Minibinder variants against leucine-responsive regulatory protein

The target was leucine-responsive regulatory protein from Pseudomonadota.

Target sequence: MDDNFDDADRTILRLMQSDRRIGLEVMAEECGLSVPSVQRRQKRLKDAGVIKQEVAILDPARLDYNMTLIVLVELERESLQQLDMFRKLARNEPQVQQCYYVTGDADFILICTARDMQDFEELTHRLFFENSNVRRFRTSVTMERTKVGLTLPI

Starting binder sequence: RSEELSEYLREALALIAEAIQEAAEKADEDDDDVSAPAEFEILKEDVRELLEELQELAEENNFDFTIVLIHEGGDRDFIEVEIEVFRR

Modelled complex:
């Protein structure tokens, strides 16, 4: 497969990242292509893994997830086994939205969602007590979700 | 004996009030983006009330704040809290 993406491919990807719902007819018009041509390109991009998944983005406050918390985790021991145990715990925890293995004073950074502070304390018990290797963690309570997203500026 | 607020929460709110006053004084001196810290320990059970009180104070006094909660290893009843107060 050619790893180069032409202008039409980039336009399709850009439009698919938009907050607006867009149809194939709108994409075709923007690209100067037929609807079947846009469909073929979308399929190719999905099959190649360029489009990784398609999901709805929800407003947390409307679903009573009122807190976003940024957690810096320090481990006692950093053996490969201990790192993999923490990765698995984080992957399987629905309230952990993102988990990054990082350099610096912390080992992992988590982006978590919670309904309220009590719910977060229960989450910390699951993350902390099920993994005795956690030395400590520092949680920044988010005051404003000024910009949240994963869009690429392509 | 029954009290309105725990001793630890009461002291925390006093430290926050001092930080608010300090930030306000720095702002009056034409310092932009001035902040003041408050650091303390409170009972974990009091964190919710702390957040509610801080939000009310922020609205009443036109300031912003950041909060960091620090959980240490082991099973402790207390949590360390670091607050930075900003006038906006």
């Amino acid at each position: 497969m050619d790893d180069n993406f032409d202008d039409a491919d980039r336009t399709i990807l850009r439009l698919m990242q938009s907050d607006r719902r867009i149809g194939l007819e709108v994409m075709a018009e923007e690209c100067g292509l037929s609807v079947p041509s846009v469909q073929r390109r979308q399929k190719r991009l999905k099959d190649a893994g360029v489009i990784k998944q398609e999901v709805a983005i929800l407003d947390p406050a409307r679903l009573d997830y009122n807190m976003t918390l940024i957690v810096l985790v320090e481990l006692e021991r950093e053996s490969l086994q201990q790192l993999d145990m923490f990765r698995k715990l984080a992957r399987n925890e629905p309230q952990v939205q993102q988990c990054y293995y990082v350099t610096g004073d912390a080992d992992f950074i988590l982006i978590c969602t919670a309904r309220d502070m009590q719910d977060f304390e229960e989450l910390t018990h699951r993350l902390f007590f099920e993994n005795s290797n956690v030395r400590r963690f520092r949680t920044s309570v988010t005051m404003e979700r000024t910009k949240v997203g994963l869009t690429l500026p392509i | 004996r029954s009290e309105e607020l725990s001793e630890y929460l009461r002291e925390a709110l006093a430290l926050i009030a001092e930080a608010i006053q300090e930030a306000a004084e720095k702002a009056d001196e034409d310092d932009d983006d001035v902040s003041a810290p408050a650091e303390f320990e409170i009972l974990k059970e009091d964190v919710r009330e702390l957040l509610e009180e801080l939000q009310e104070l922020a609205e009443e006094n036109n300031f912003d704040f950041t909060i960091v909660l620090i959980h240490e290893g082991g099973d402790r009843d207390f949590i360390e809290v670091e607050i930075e107060v900003f006038r906006r």

All structures and binding effects here were predicted, not measured, and may be mistaken.

The first variant was E4N+L51Y. Binder E4 sat in a loop with no lasting target contact, and L51, on the second helix, only grazed target M67 and M117. The predicted effect was positive, and the variant became the parent. N4 stayed clear of the target, while Y51 packed against target M67, M117 and V141. Binder R48 also picked up target M117 and V68 picked up S140, though L69 lost V141. The larger ring probably filled a hydrophobic patch that leucine could hardly reach, although the two changes were not tested apart.

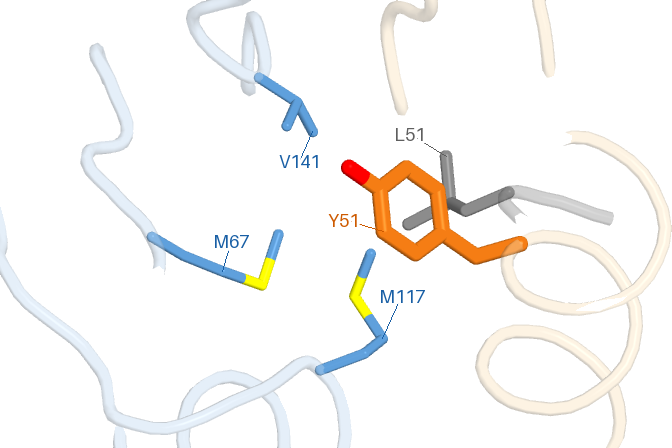
L51Y beside target M67, M117 and V141, with the old side chain in gray, the new one in orange and target residues in blue. Here and below, any dashes link polar atoms that lie close in one sampled model; the description keeps to bonds found in a majority of the models.

L69Q+E72R changed the binder's second strand, which paired with a target strand. L69 had rested on target M117 and made a backbone hydrogen bond to T139, and E72 had lain against target R136. The result was a large predicted loss. Q69 contacted target F137 instead and bonded to its backbone, suggesting that the strand had slipped out of register, and R72 had no stable contact. A polar amide likely suited the methionine poorly, and arginine may have been repelled by target R136.

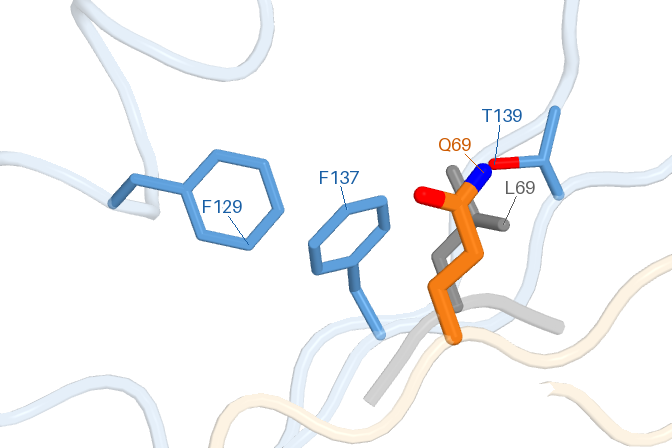
L69Q with target F129, F137 and T139, with the old binder overlaid on the new pose.

In the parent of K44R+G73L, K44 on the second helix brushed target E121 and F129, and G73, in the loop after the second strand, offered just a backbone hydrogen bond to target R135. The variant outperformed the parent in silico and replaced it. R44 packed on target F129, and L73 kept the backbone bond while nestling against F129, V134, R135 and F137. Leucine plausibly covered a largely hydrophobic surface that glycine left bare, though arginine may have shared in the gain.

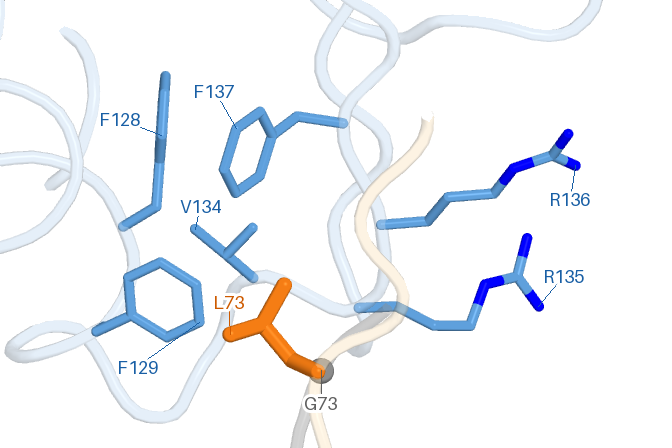
G73L among target F129, V134, R135 and F137.

R44K+I67V+I70M+L73P altered both of those residues, along with strand residues I67, which packed on target V141 and bonded to its backbone, and I70, which touched target R138. By the model, this variant was far less likely to bind. No reliable complex emerged, so there were no new contacts to read. Proline lacks a backbone NH and may have disturbed the pairing with target R135, but any of the changes could have contributed.

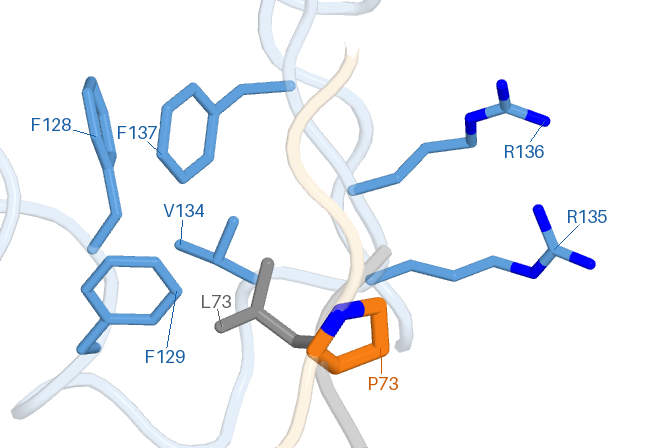
L73P near target F129, V134, R135 and F137.

Next came R48Q+L69D. Helix residue R48 had leaned on target M117 and Q118, and L69 had packed on M117 while bonding to the T139 backbone. The predicted effect was strongly negative, and the model could not place the binder with confidence. Burying a charge beside a methionine is costly, and aspartate is a poor strand former, so L69D was a plausible cause.

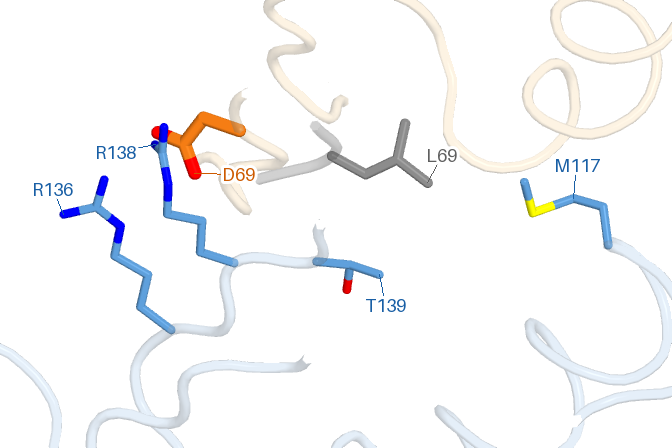
L69D near target M117, R138 and T139, with the variant superposed on the earlier design's pose.

Y51F+F65Y+L73F+E82D involved Y51 on target M67, M117 and V141, second-strand F65 on target M143, and L73 in its site by target F129 and F137. E82, on the third strand, had formed a salt bridge with target R138. The variant badly underperformed in silico. F51 lost target M67, and D82 made no lasting contact, probably being too short to reach the arginine. Y65 kept M143, and F73 kept leucine's contacts and added target F128. Elsewhere, binder V68 lost R138 and H71 lost F129. The extra aromatic contact evidently did not offset the rest.

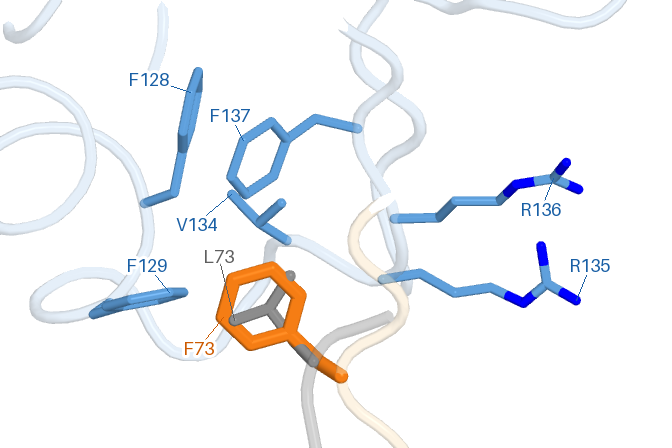
L73F with target F128, F129, V134, R135 and F137.

V47H+F65Y+I67W+E72Y replaced helix residue V47, which touched target M117, together with F65 on target M143, I67 on V141, and E72, which was salt-bridged to R136. A large loss was predicted. H47 reached target M117 and E121, and W67 lay on M117 and V141, but binder Y51 lost V141 and L69 lost M117. Y65 only skimmed M143, and Y72 traded the salt bridge for a hydrogen bond. The bulkier side chains may have crowded out neighbors that already fitted the hydrophobic patch.

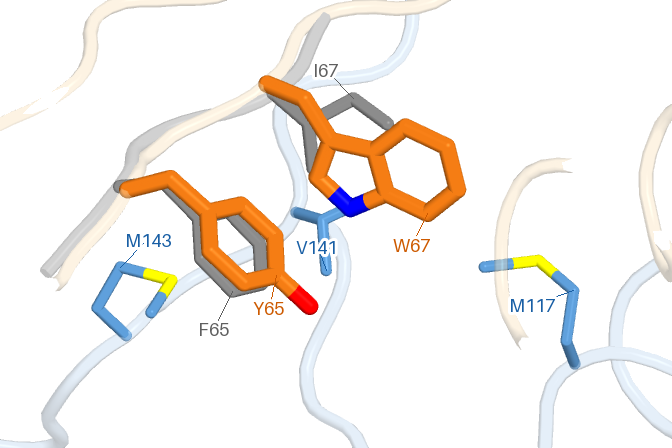
I67W and F65Y beside target M117, V141 and M143.

F65L+H71F+E72S+L73Y ran along the pairing strand into the loop. F65 had covered target M143, H71 had packed on F129 and F137 and bonded to the F137 backbone, E72 had paired with R136, and L73 had filled its hydrophobic site. The model rated the variant much less likely to bind. F71 preserved histidine's contacts, but L65 and S72 hardly met the target, and Y73 retained only R135. Binder D64 gained M143. Losing both the salt bridge and the loop's hydrophobic packing probably accounted for much of the drop.

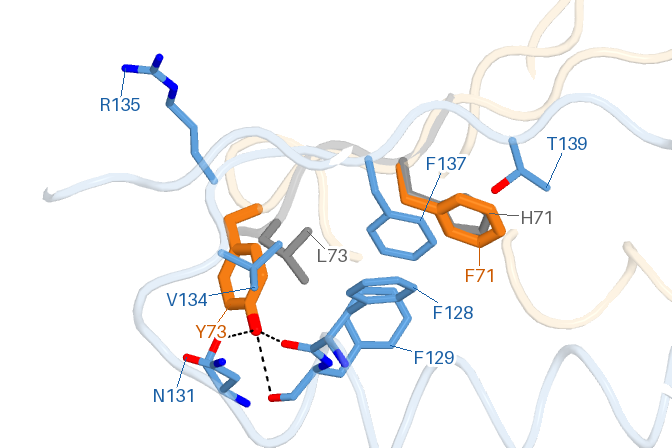
L73Y and H71F with target F129, V134, R135 and F137.

R48T+Y51R+F65I+H71M removed R48 from target M117 and Q118, Y51 from target M67, M117 and V141, F65 from M143, and H71 from F129 and F137. It fell far below the parent in silico. With no trustworthy pose, the cause remained open, though a charged arginine seemed ill suited to the nonpolar patch under Y51.

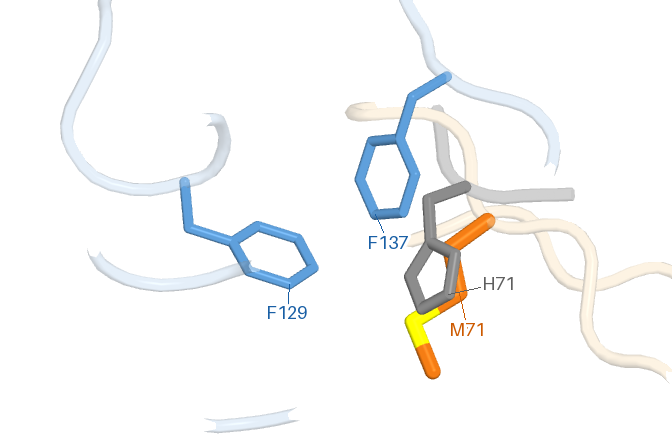
H71M beside target F129 and F137.

R44K+H71N changed two residues that both rested on target F129, with H71 also engaging F137. The predicted effect was negative. K44 barely reached F129, and N71 lost it while keeping the packing and backbone bond with F137. The flat guanidinium and imidazole groups probably covered the phenylalanine better than their replacements did.

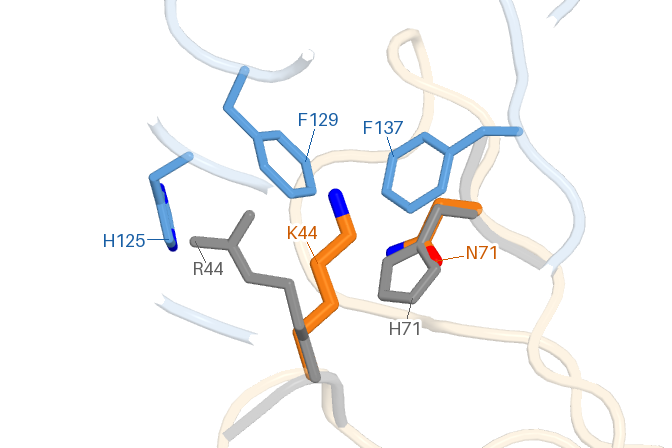
H71N and R44K near target H125, F129 and F137.

E72D+L73Y addressed the salt bridge to target R136 and the leucine against F129, V134, R135 and F137. This gave a predicted loss. D72 only grazed R135 and R136, Y73 held on to R135 alone, and binder R48 lost target M117. Aspartate kept the charge but apparently lacked the reach, and tyrosine seemed not to fit leucine's site.

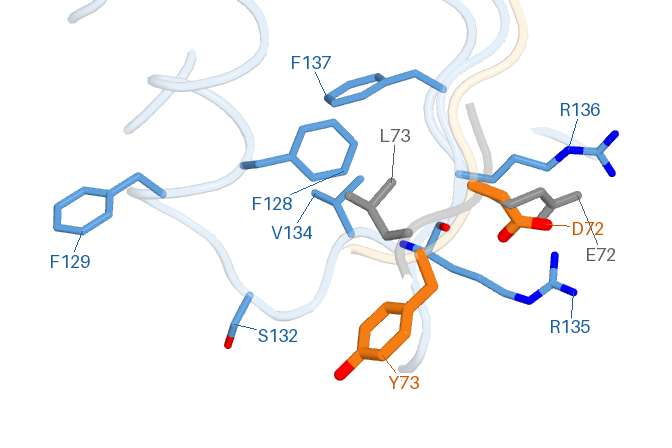
L73Y and E72D with target F129, V134, R135, R136 and F137.

F65L+L73Y paired the same loop change with replacement of the ring on target M143. The variant was less likely to bind, by the model. L65 scarcely touched M143, though binder D64 and T66 now did. Y73 met target F128 and R135 but again missed F129, V134 and F137, perhaps because its length and hydroxyl kept it out. The loss was smaller than with F65L+H71F+E72S+L73Y, implying that H71F, E72S or both had added a cost there.

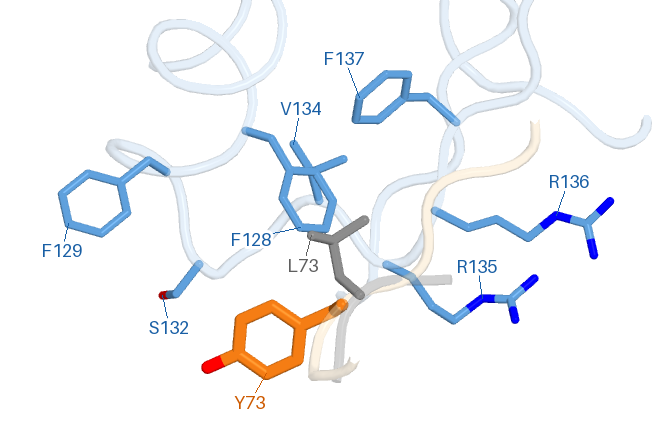
L73Y with target F128, F129, V134, R135 and F137.

In T66G+I67M+I70T+R76P, strand residue T66 had brushed target M143, I67 had packed on and backbone-bonded to V141, I70 had lain against R138, and loop residue R76 had no regular partner. The outcome was a predicted gain, and these changes were carried forward. T70 hydrogen-bonded to target R138, and binder M67 kept isoleucine's contacts. G66 and P76 only skimmed target M143 and F129, respectively. Binder F86 took over M143 from F65, and R48 lost M117. A hydroxyl may have suited the arginine better than a hydrocarbon did, and proline may have stiffened the loop, but no change was isolated.

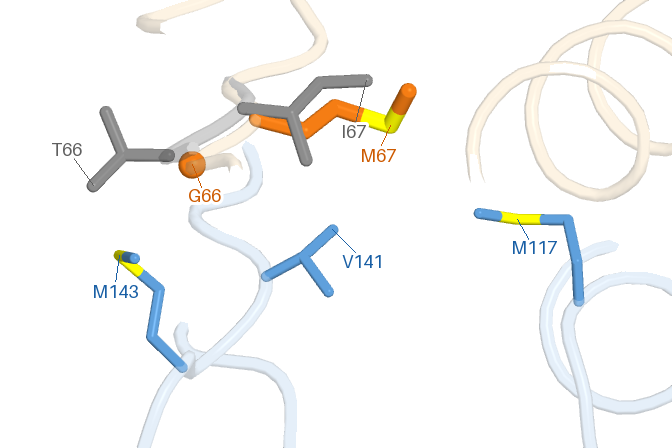
I67M and T66G beside target M117, V141 and M143.

R44L+D64E+L69A+E82K was made on this new parent, where R44 hydrogen-bonded to target H125 and packed on F129, D64 grazed M143, L69 rested on M117, and E82 paired with R138. The predicted effect was sharply negative. L44 kept F129 without the hydrogen bond, E64 changed little, and K82 had no steady contact. A69 kept its backbone bond to target T139, but both it and binder V47 lost M117. A thinned hydrophobic core and a positive charge near R138 likely outweighed a new salt bridge from binder R48 to target E121.

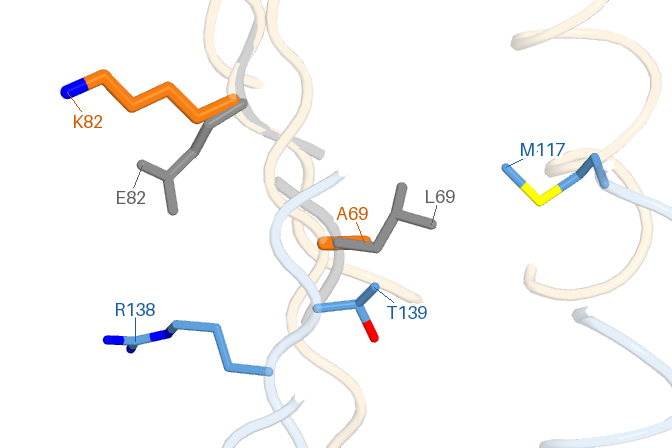
L69A and E82K near target M117, R138 and T139.

R44W+V68Y+L73D+P76M replaced R44 on target H125 and F129, strand residue V68 on R138, L73 in its hydrophobic site, and P76 at the fringe of F129. The variant underperformed by a wide margin in silico. W44 packed on target E121, T124 and F129 but lost the bond to H125. Y68 added S140, M76 settled on F129, and binder R48 shifted from Q118 to M117. D73 kept only its backbone bond to R135. The added bulk elsewhere seemingly could not compensate for a carboxylate in place of leucine.

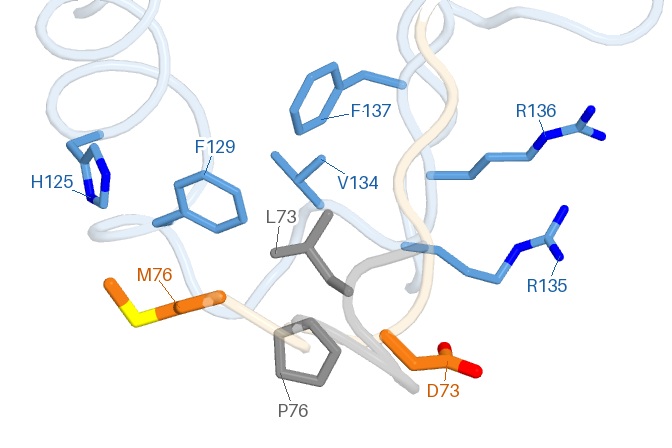
L73D and P76M with target F129, V134, R135 and F137.

The best design combined E4N+L51Y, K44R+G73L and T66G+I67M+I70T+R76P. By the model it was far more likely to bind than the starting binder, and its interface was predicted with confidence.

Final binder sequence: RSENLSEYLREALALIAEAIQEAAEKADEDDDDVSAPAEFEILREDVRELYEELQELAEENNFDFGMVLTHELGDPDFIEVEIEVFRR

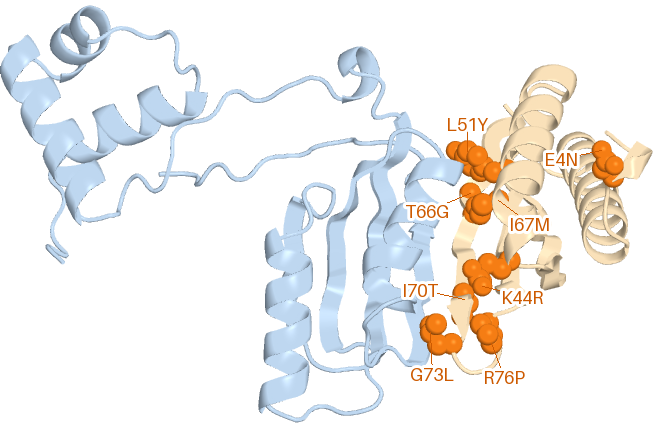
The final complex, with the target in pale blue, the binder in pale orange and side chains that differ from the start as orange spheres.

Overall, the predictions favored a binder strand held in register by backbone bonds from positions 67, 69, 71 and 73 to target V141, T139, F137 and R135. They favored nonpolar packing around target M67, M117 and V141, supplied by binder V47, Y51, L69 and isoleucine or methionine at 67. Around target F129 and F137 they favored binder H71 and L73, with R44 reaching F129 and H125. Target R136 and R138 were best met by full-length glutamates at binder 72 and 82, with T70 adding a hydrogen bond to R138.

Since changes always came in groups, the warnings were inferences too. The predictions disfavored polar or small residues at binder 69, proline, aspartate or aromatics at 73, extra bulk at 47 and 67, and shortened or charge-reversed side chains at 72 and 82.